User: What surface does this 73-residue minibinder cover on its target, a carboxymuconolactone decarboxylase-like domain-containing protein from Bacilli?

Target: MSARFNLMKENAEVYATLGKLDTLGRESSIPKDLQELIKIYASSLNHCAFCIDMHTKEALENGETVQRVMGVNAWREAPFYTDKERVVLELVEEVTFIHQHGVSDAVYSELEKHYGEKEIGELYLLITTINAYNRLGVMSRLQPKVDK

Starting binder: GKSISELYDLFIKAVANGDDEALQEVLDALAEKLSKYTAKVAKRALKIVEDFESPDDLFDVYFAFLALKDHYK

In silico complex, binder last:
Amino acid sequence: MSARFNLMKENAEVYATLGKLDTLGRESSIPKDLQELIKIYASSLNHCAFCIDMHTKEALENGETVQRVMGVNAWREAPFYTDKERVVLELVEEVTFIHQHGVSDAVYSELEKHYGEKEIGELYLLITTINAYNRLGVMSRLQPKVDK
Amino acid sequence: GKSISELYDLFIKAVANGDDEALQEVLDALAEKLSKYTAKVAKRALKIVEDFESPDDLFDVYFAFLALKDHYK
């Protein structure tokens, strides 16, 4: 259980550049709790343990519940999410697995009922940015620290 | 005083140069800047940065500064 290499040490500019995108997403009009759900769900879909650990801790510190955090991987079966949140969680799935079918017209049409084009762009930024972090972390085997 | 972004840049520069004096100055400035805040995010982030020991800690520090920037600019 060791990292392949320290990407932060060897390629710090990659994370500096990603940090600018992350800042734009954090500064978006998207509610903070939805931002964290996006990040947790995408990280779960990509199996990024470091990102799951970090974003779960951040969400709980900001007042999110264990129920919503743990339930996000089964959001279709759970009554813990609003209609606006549900369409975004489905979008996270489709964007994360973009190679399969792109973003379906059904999901996009539902998204338009809840969000304007600027907000849709902000959702895309959040989803693509976390996916980039997930891939860098998984490839390099970035390890979360074990809590004591 | 310096912004969270400026403190991060100074932190990284101090680590890259092995400059323990500069590193301590950044830690002191960050601790003072955050001393007024009781939020769990600020306390956890400060502890992560203060506990820095090796390059393996840089990821935790990076994300700690991003979280602080989100809350405190």

Advisor: A mostly helical patch, where target Met8, Tyr15, Phe50, Met54, Tyr133 and Leu142 offer nonpolar surface, bordered by the charges of Arg26, Lys32, Glu61 and Lys145. The binder meets it mainly with helix 4. All structures and binding outcomes here are computed, not measured.

User: Characterise the predicted outcome of the first trial, the binder substitution Asp56Glu.

Advisor: Essentially unchanged binding is predicted. Either acid on helix 4 only grazes target Asn6, so the extra length seems to gain little. The starting design remains the baseline, the best so far.

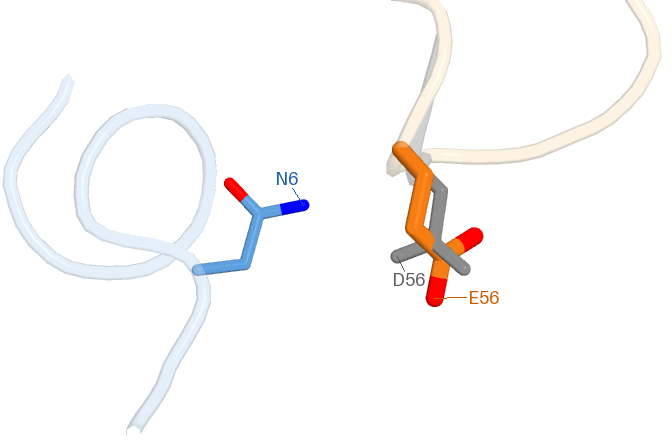
Asp56Glu beside target Asn6, with the old side chain gray, the new one orange and target residues blue. The close-ups each come from a single predicted structure, whose polar contacts are dashed; the description keeps to bonds found in a majority of the models.

User: True or false: with Tyr62Lys/Ala67Pro, the binder is no longer predicted to bind as well as the baseline.

Advisor: True, it is predicted to bind less well. Tyr62, on helix 4, packs against target Met8, Tyr15 and Tyr133, and hydrogen-bonds to Tyr133 and the backbone of Tyr15 and Gly19. Ala67 only brushes target Arg26 and Glu58. The variant has no reliable placement, and either a charge replacing the ring or a proline straining the helix could be responsible.

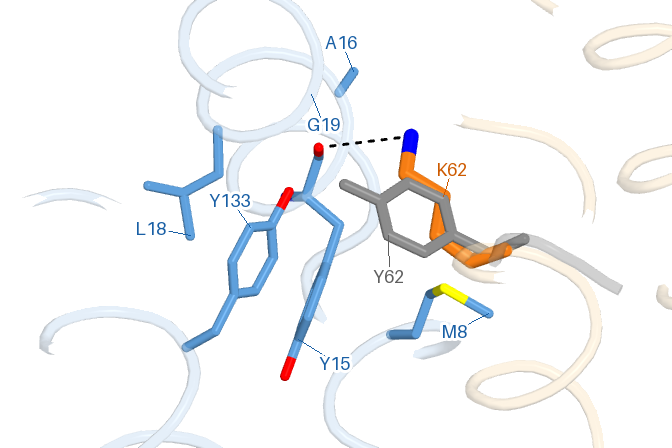
Tyr62Lys with target Met8, Tyr15, Gly19 and Tyr133.

User: If Leu66Pro were adopted, would it be worth keeping?

Advisor: Yes, predicted binding improves greatly, and it enters the baseline. Leu66, on helix 4, skims target Gly19, Asp22, Thr23, Arg26 and Tyr133, whereas proline packs against Arg26. Binder Ile12, Val15 and Arg44 gain packing on target Ala16, Met8 and Lys57 respectively, while binder Phe59 leaves target Leu7. Proline usually disturbs helices, so the gain may reflect a subtle reseating of the binder.

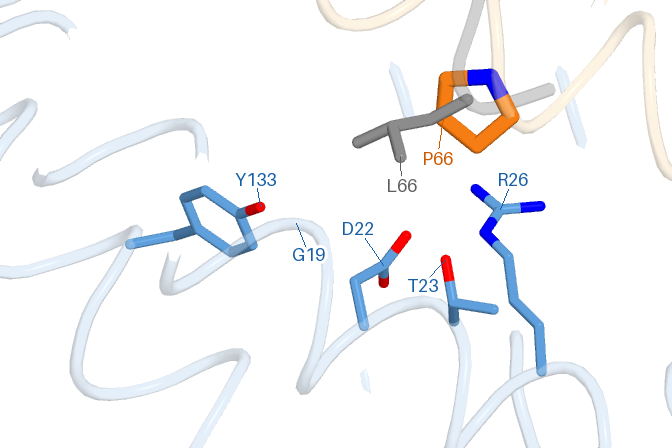
Leu66Pro with target Asp22, Thr23 and Arg26.

User: Is the Arg44His/Leu58Phe variant predicted to bind more weakly than the baseline, or more strongly?

Advisor: Much more weakly, the predictions say. Arg44, on helix 3, lies against target Lys57 and forms a salt bridge with Glu61; Leu58, on helix 4, rests on target Met8. No dependable pose emerges for the variant. Histidine is shorter and mostly uncharged, and phenylalanine is bulkier, but their effects cannot be separated.

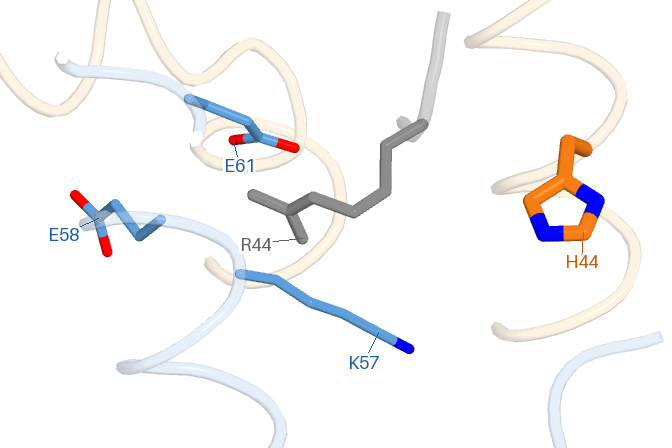
Arg44His, laid onto the earlier design's pose, with target Lys57, Glu58 and Glu61.

User: Characterise the outcome of Tyr62Leu.

Advisor: Severely impaired binding is predicted, with the binder's position left uncertain. Leucine is hydrophobic but lacks tyrosine's ring and hydroxyl, which suggests that nonpolar bulk alone cannot satisfy the site around target Tyr15 and Tyr133.

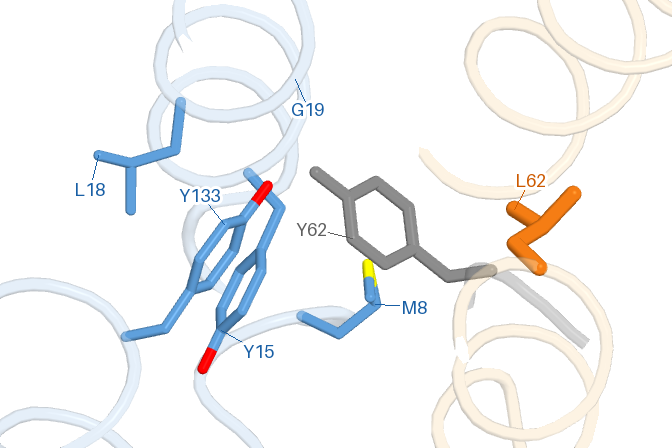
Tyr62Leu, laid onto the earlier design's pose, with target Met8, Tyr15 and Tyr133.

User: True or false: with Phe63Tyr, the binder falls short of the baseline.

Advisor: True, modelled binding declines. Both rings pack from helix 4 against target Phe50, Met54 and Tyr133. The added hydroxyl finds no hydrogen bond, but the contacts do not otherwise explain the drop.

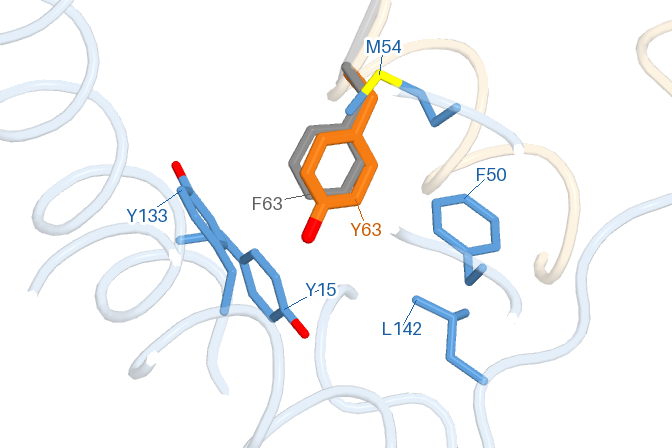
Phe63Tyr with target Phe50, Met54 and Tyr133.

User: Would Tyr62Trp be worth keeping?

Advisor: No, predicted binding falls sharply. Tryptophan covers target Met8, Tyr15, Gly19 and Tyr133 but makes none of tyrosine's hydrogen bonds, and binder Phe59 trades target Phe50 for Leu7. A larger ring apparently cannot replace that polar anchoring.

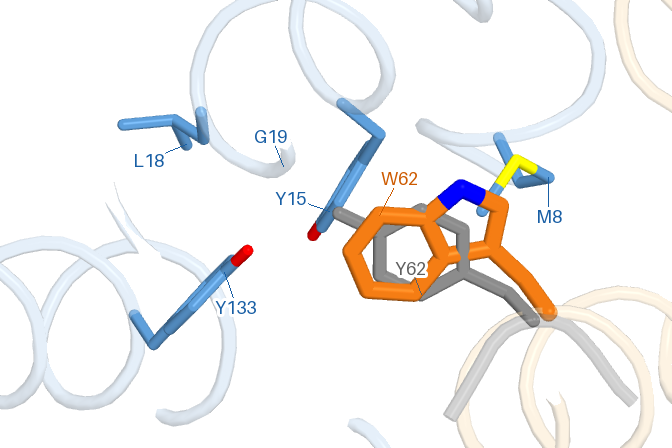
Tyr62Trp with target Met8, Tyr15, Gly19 and Tyr133.

User: With Ala42Ser/Phe59His, is predicted binding weaker or stronger?

Advisor: Stronger, the predictions indicate, and both substitutions join the baseline. Position 42, on helix 3, makes no lasting target contact either way. On helix 4, His59 keeps phenylalanine's packing against target Met8, Tyr15, Phe50 and Leu142, gives up Asn6, and adds a hydrogen bond to Tyr15. Binder Phe11, Leu58 and Phe63 also gain target Met8, Lys9 and Tyr15 respectively. A ring that can hydrogen-bond plausibly suits this spot, though the credit belongs to the pair.

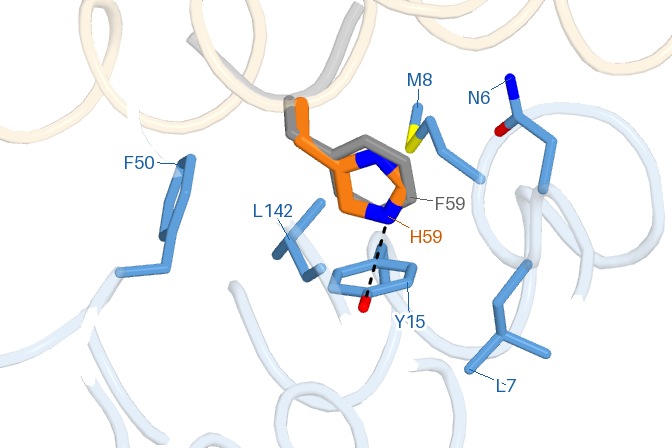
Phe59His with target Met8, Tyr15, Phe50 and Leu142.

User: Characterise the outcome of Pro66Leu.

Advisor: Improved binding is predicted, so leucine returns to the baseline. It packs against target Asp22 where proline met Arg26, while binder Phe63 and Ala67 lose their packing on target Tyr15 and Glu58. The contacts do not explain the reversal; the preference here may depend on positions 42 and 59, which have since changed.

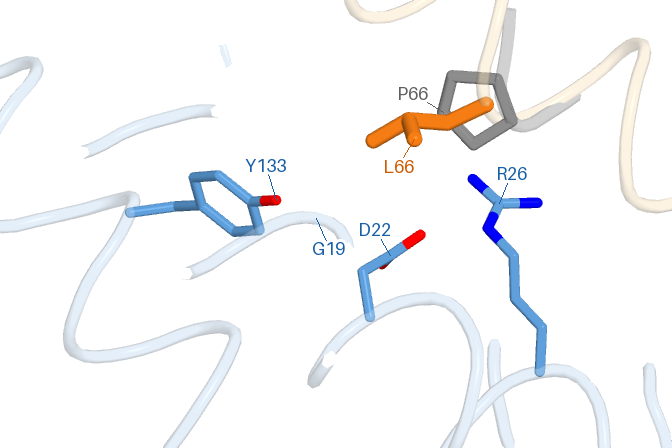
Pro66Leu with target Asp22 and Arg26.

User: True or false: on this baseline, Phe63Tyr weakens predicted binding.

Advisor: False; it is predicted to bind about as well. Either ring again meets target Phe50, Met54 and Tyr133. The hydroxyl's cost seems to depend on context, but it helps in neither trial, and Phe63 stays.

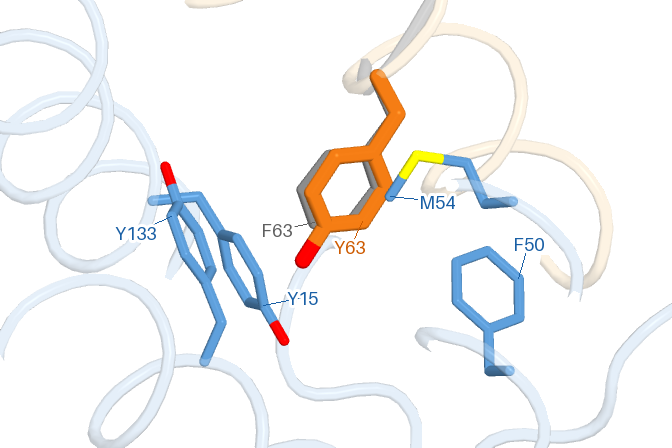
Phe63Tyr with target Tyr15, Phe50, Met54 and Tyr133.

User: Would Val15Ile be worth keeping?

Advisor: Not especially; computed binding barely changes. From helix 1, both side chains touch target Met8 and Ala12, so the extra carbon reaches no new partner.

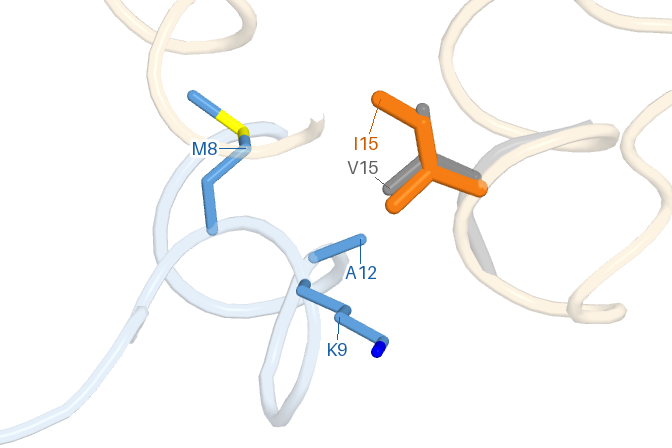
Val15Ile with target Met8, Lys9 and Ala12.

User: Is the Asp57Glu variant expected to bind more weakly or more strongly?

Advisor: Probably neither; the predictions are roughly equal. This helix 4 acid keeps its salt bridge to target Lys145 and now packs against it too. However, binder Asp60 loses its own bridge to that lysine and binder Pro55 leaves target Lys9, perhaps cancelling any gain.

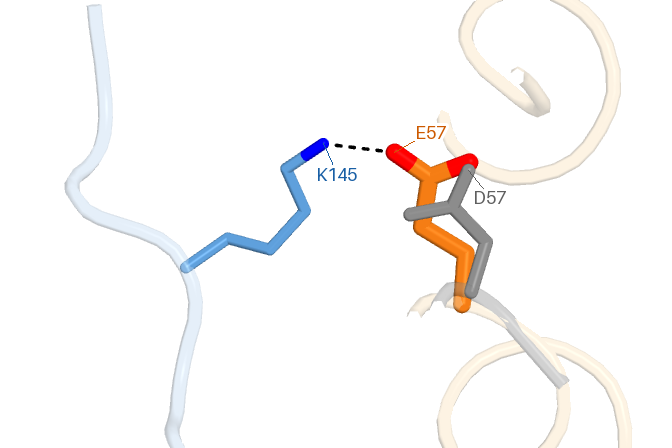
Asp57Glu with target Lys145.

User: Characterise the outcome of His59Glu.

Advisor: Binding is predicted to stay about level. Glutamate still packs on target Met8, Tyr15 and Leu142, loses Phe50, and swaps the hydrogen bond to Tyr15 for one to the Met8 backbone. Binder Phe63 regains target Tyr15. A ring seems dispensable when the side chain can both pack and hydrogen-bond, though His59 stays.

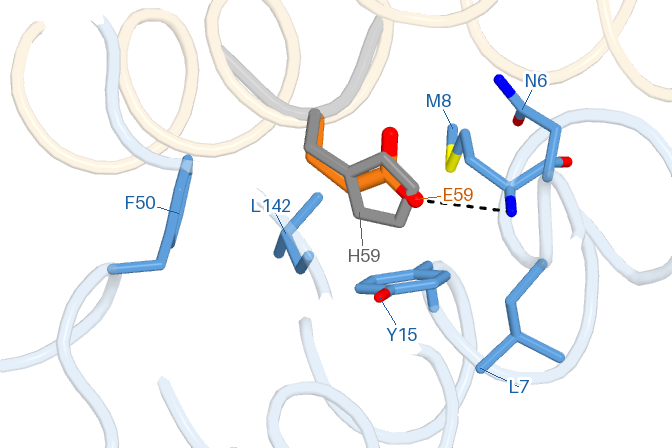
His59Glu with target Met8, Tyr15, Phe50 and Leu142.

User: True or false: with Ala67Ser, the binder no longer matches the baseline.

Advisor: False; modelled binding is much the same. Alanine hardly reaches target Arg26 and Glu58, while serine hydrogen-bonds to Glu58. Such a bond at the rim may merely replace one to water.

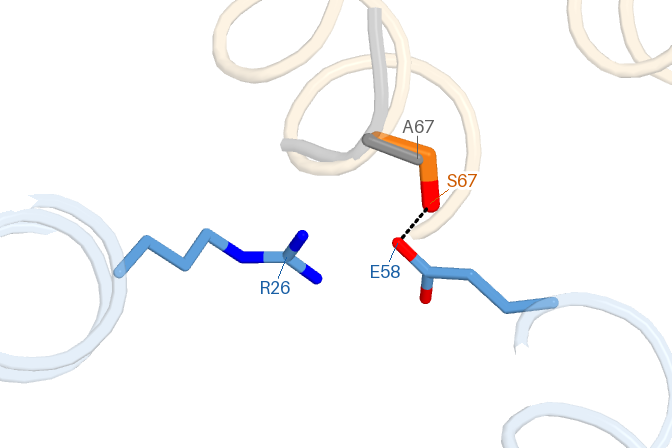
Ala67Ser with target Arg26 and Glu58.

User: Would Ala16Leu/Leu66Met be worth keeping?

Advisor: Not particularly; predicted binding hardly moves. On helix 1, Leu16 packs against target Ala12 and Glu13, which alanine only grazes. Met66 keeps target Asp22 and adds Gly19, while binder His59 gains a hydrogen bond to the target's Met8 backbone and Phe63 meets target Tyr15. More contact does not necessarily make a better design.

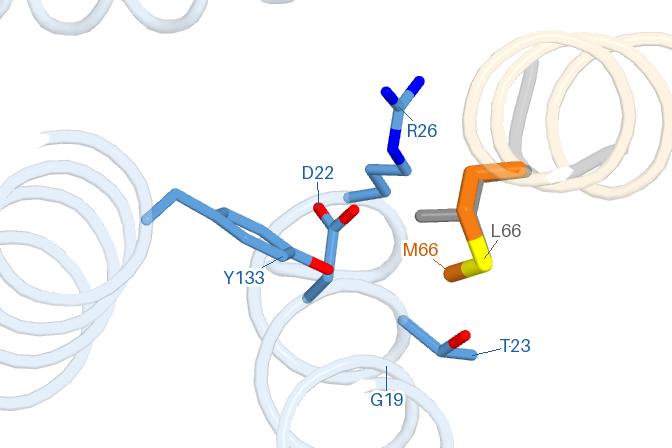
Leu66Met with target Gly19, Asp22 and Arg26.

User: With Tyr62Ile, is modelled binding weaker or stronger?

Advisor: Weaker, according to the predictions. Isoleucine retains target Met8 and Tyr15 but loses Tyr133 and all of tyrosine's hydrogen bonds. Binder His59 shifts its hydrogen bond from target Tyr15 to the Met8 backbone, and Asp60 loses target Lys145. New packing by binder Phe63 and Leu66 apparently cannot compensate.

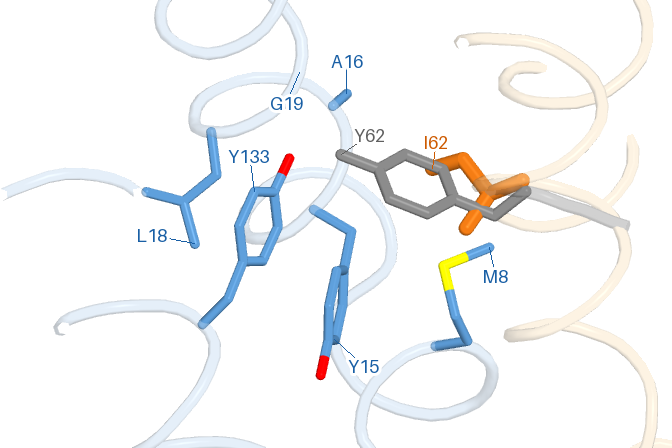
Tyr62Ile with target Met8, Tyr15, Gly19 and Tyr133.

User: Characterise the outcome of Tyr62Phe/Phe63Leu.

Advisor: Greatly impaired binding is predicted. Phe62 preserves tyrosine's packing without its hydrogen bonds, and Leu63 holds target Phe50 and Met54 but not Tyr133. Binder Arg44 leaves target Lys57, and Asp60 loses its bridge to Lys145, although binder Asp51 gains a backbone hydrogen bond there. The missing hydroxyl fits the other results at position 62, but Leu63 may contribute.

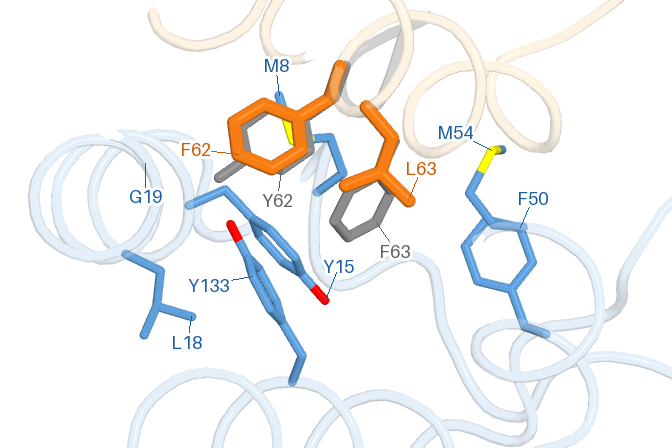
Tyr62Phe/Phe63Leu with target Tyr15, Phe50, Met54 and Tyr133.

User: Which design is best overall?

Advisor: The starting binder with Ala42Ser/Phe59His. It has a confidently modelled interface and is predicted to bind far better than the start.

Its sequence: GKSISELYDLFIKAVANGDDEALQEVLDALAEKLSKYTAKVSKRALKIVEDFESPDDLHDVYFAFLALKDHYK

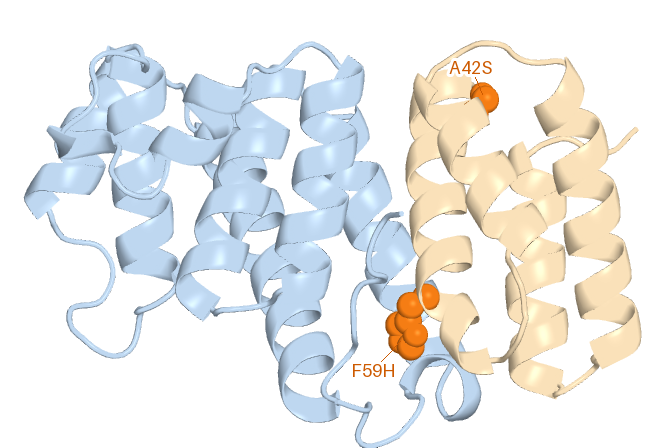
The whole final complex, target pale blue and binder pale orange, with side chains that differ from the start as orange spheres.

User: So what does this target want from a binder?

Advisor: The predictions favor a helix carrying tyrosine at binder position 62, where it both packs and hydrogen-bonds among target Tyr15, Gly19 and Tyr133. Beside it, they favor phenylalanine at 63 against target Phe50 and Met54, and a side chain at 59 that packs and hydrogen-bonds near target Met8 and Tyr15, with histidine and glutamate about equal. Position 66 depends on context, with leucine preferred to proline alongside Ser42 and His59.

Around this core, the best model has acids at binder 57 and 60 facing target Lys145, Asp70 facing Arg26 and Lys32, Arg44 facing Glu61, and Leu58 on Met8, although the trials do not establish what each is worth. Extra bulk or hydrogen bonding at the edges brings no computed gain. The predictions argue against changing Arg44 and Leu58 together to histidine and phenylalanine, and most consistently against replacing Tyr62.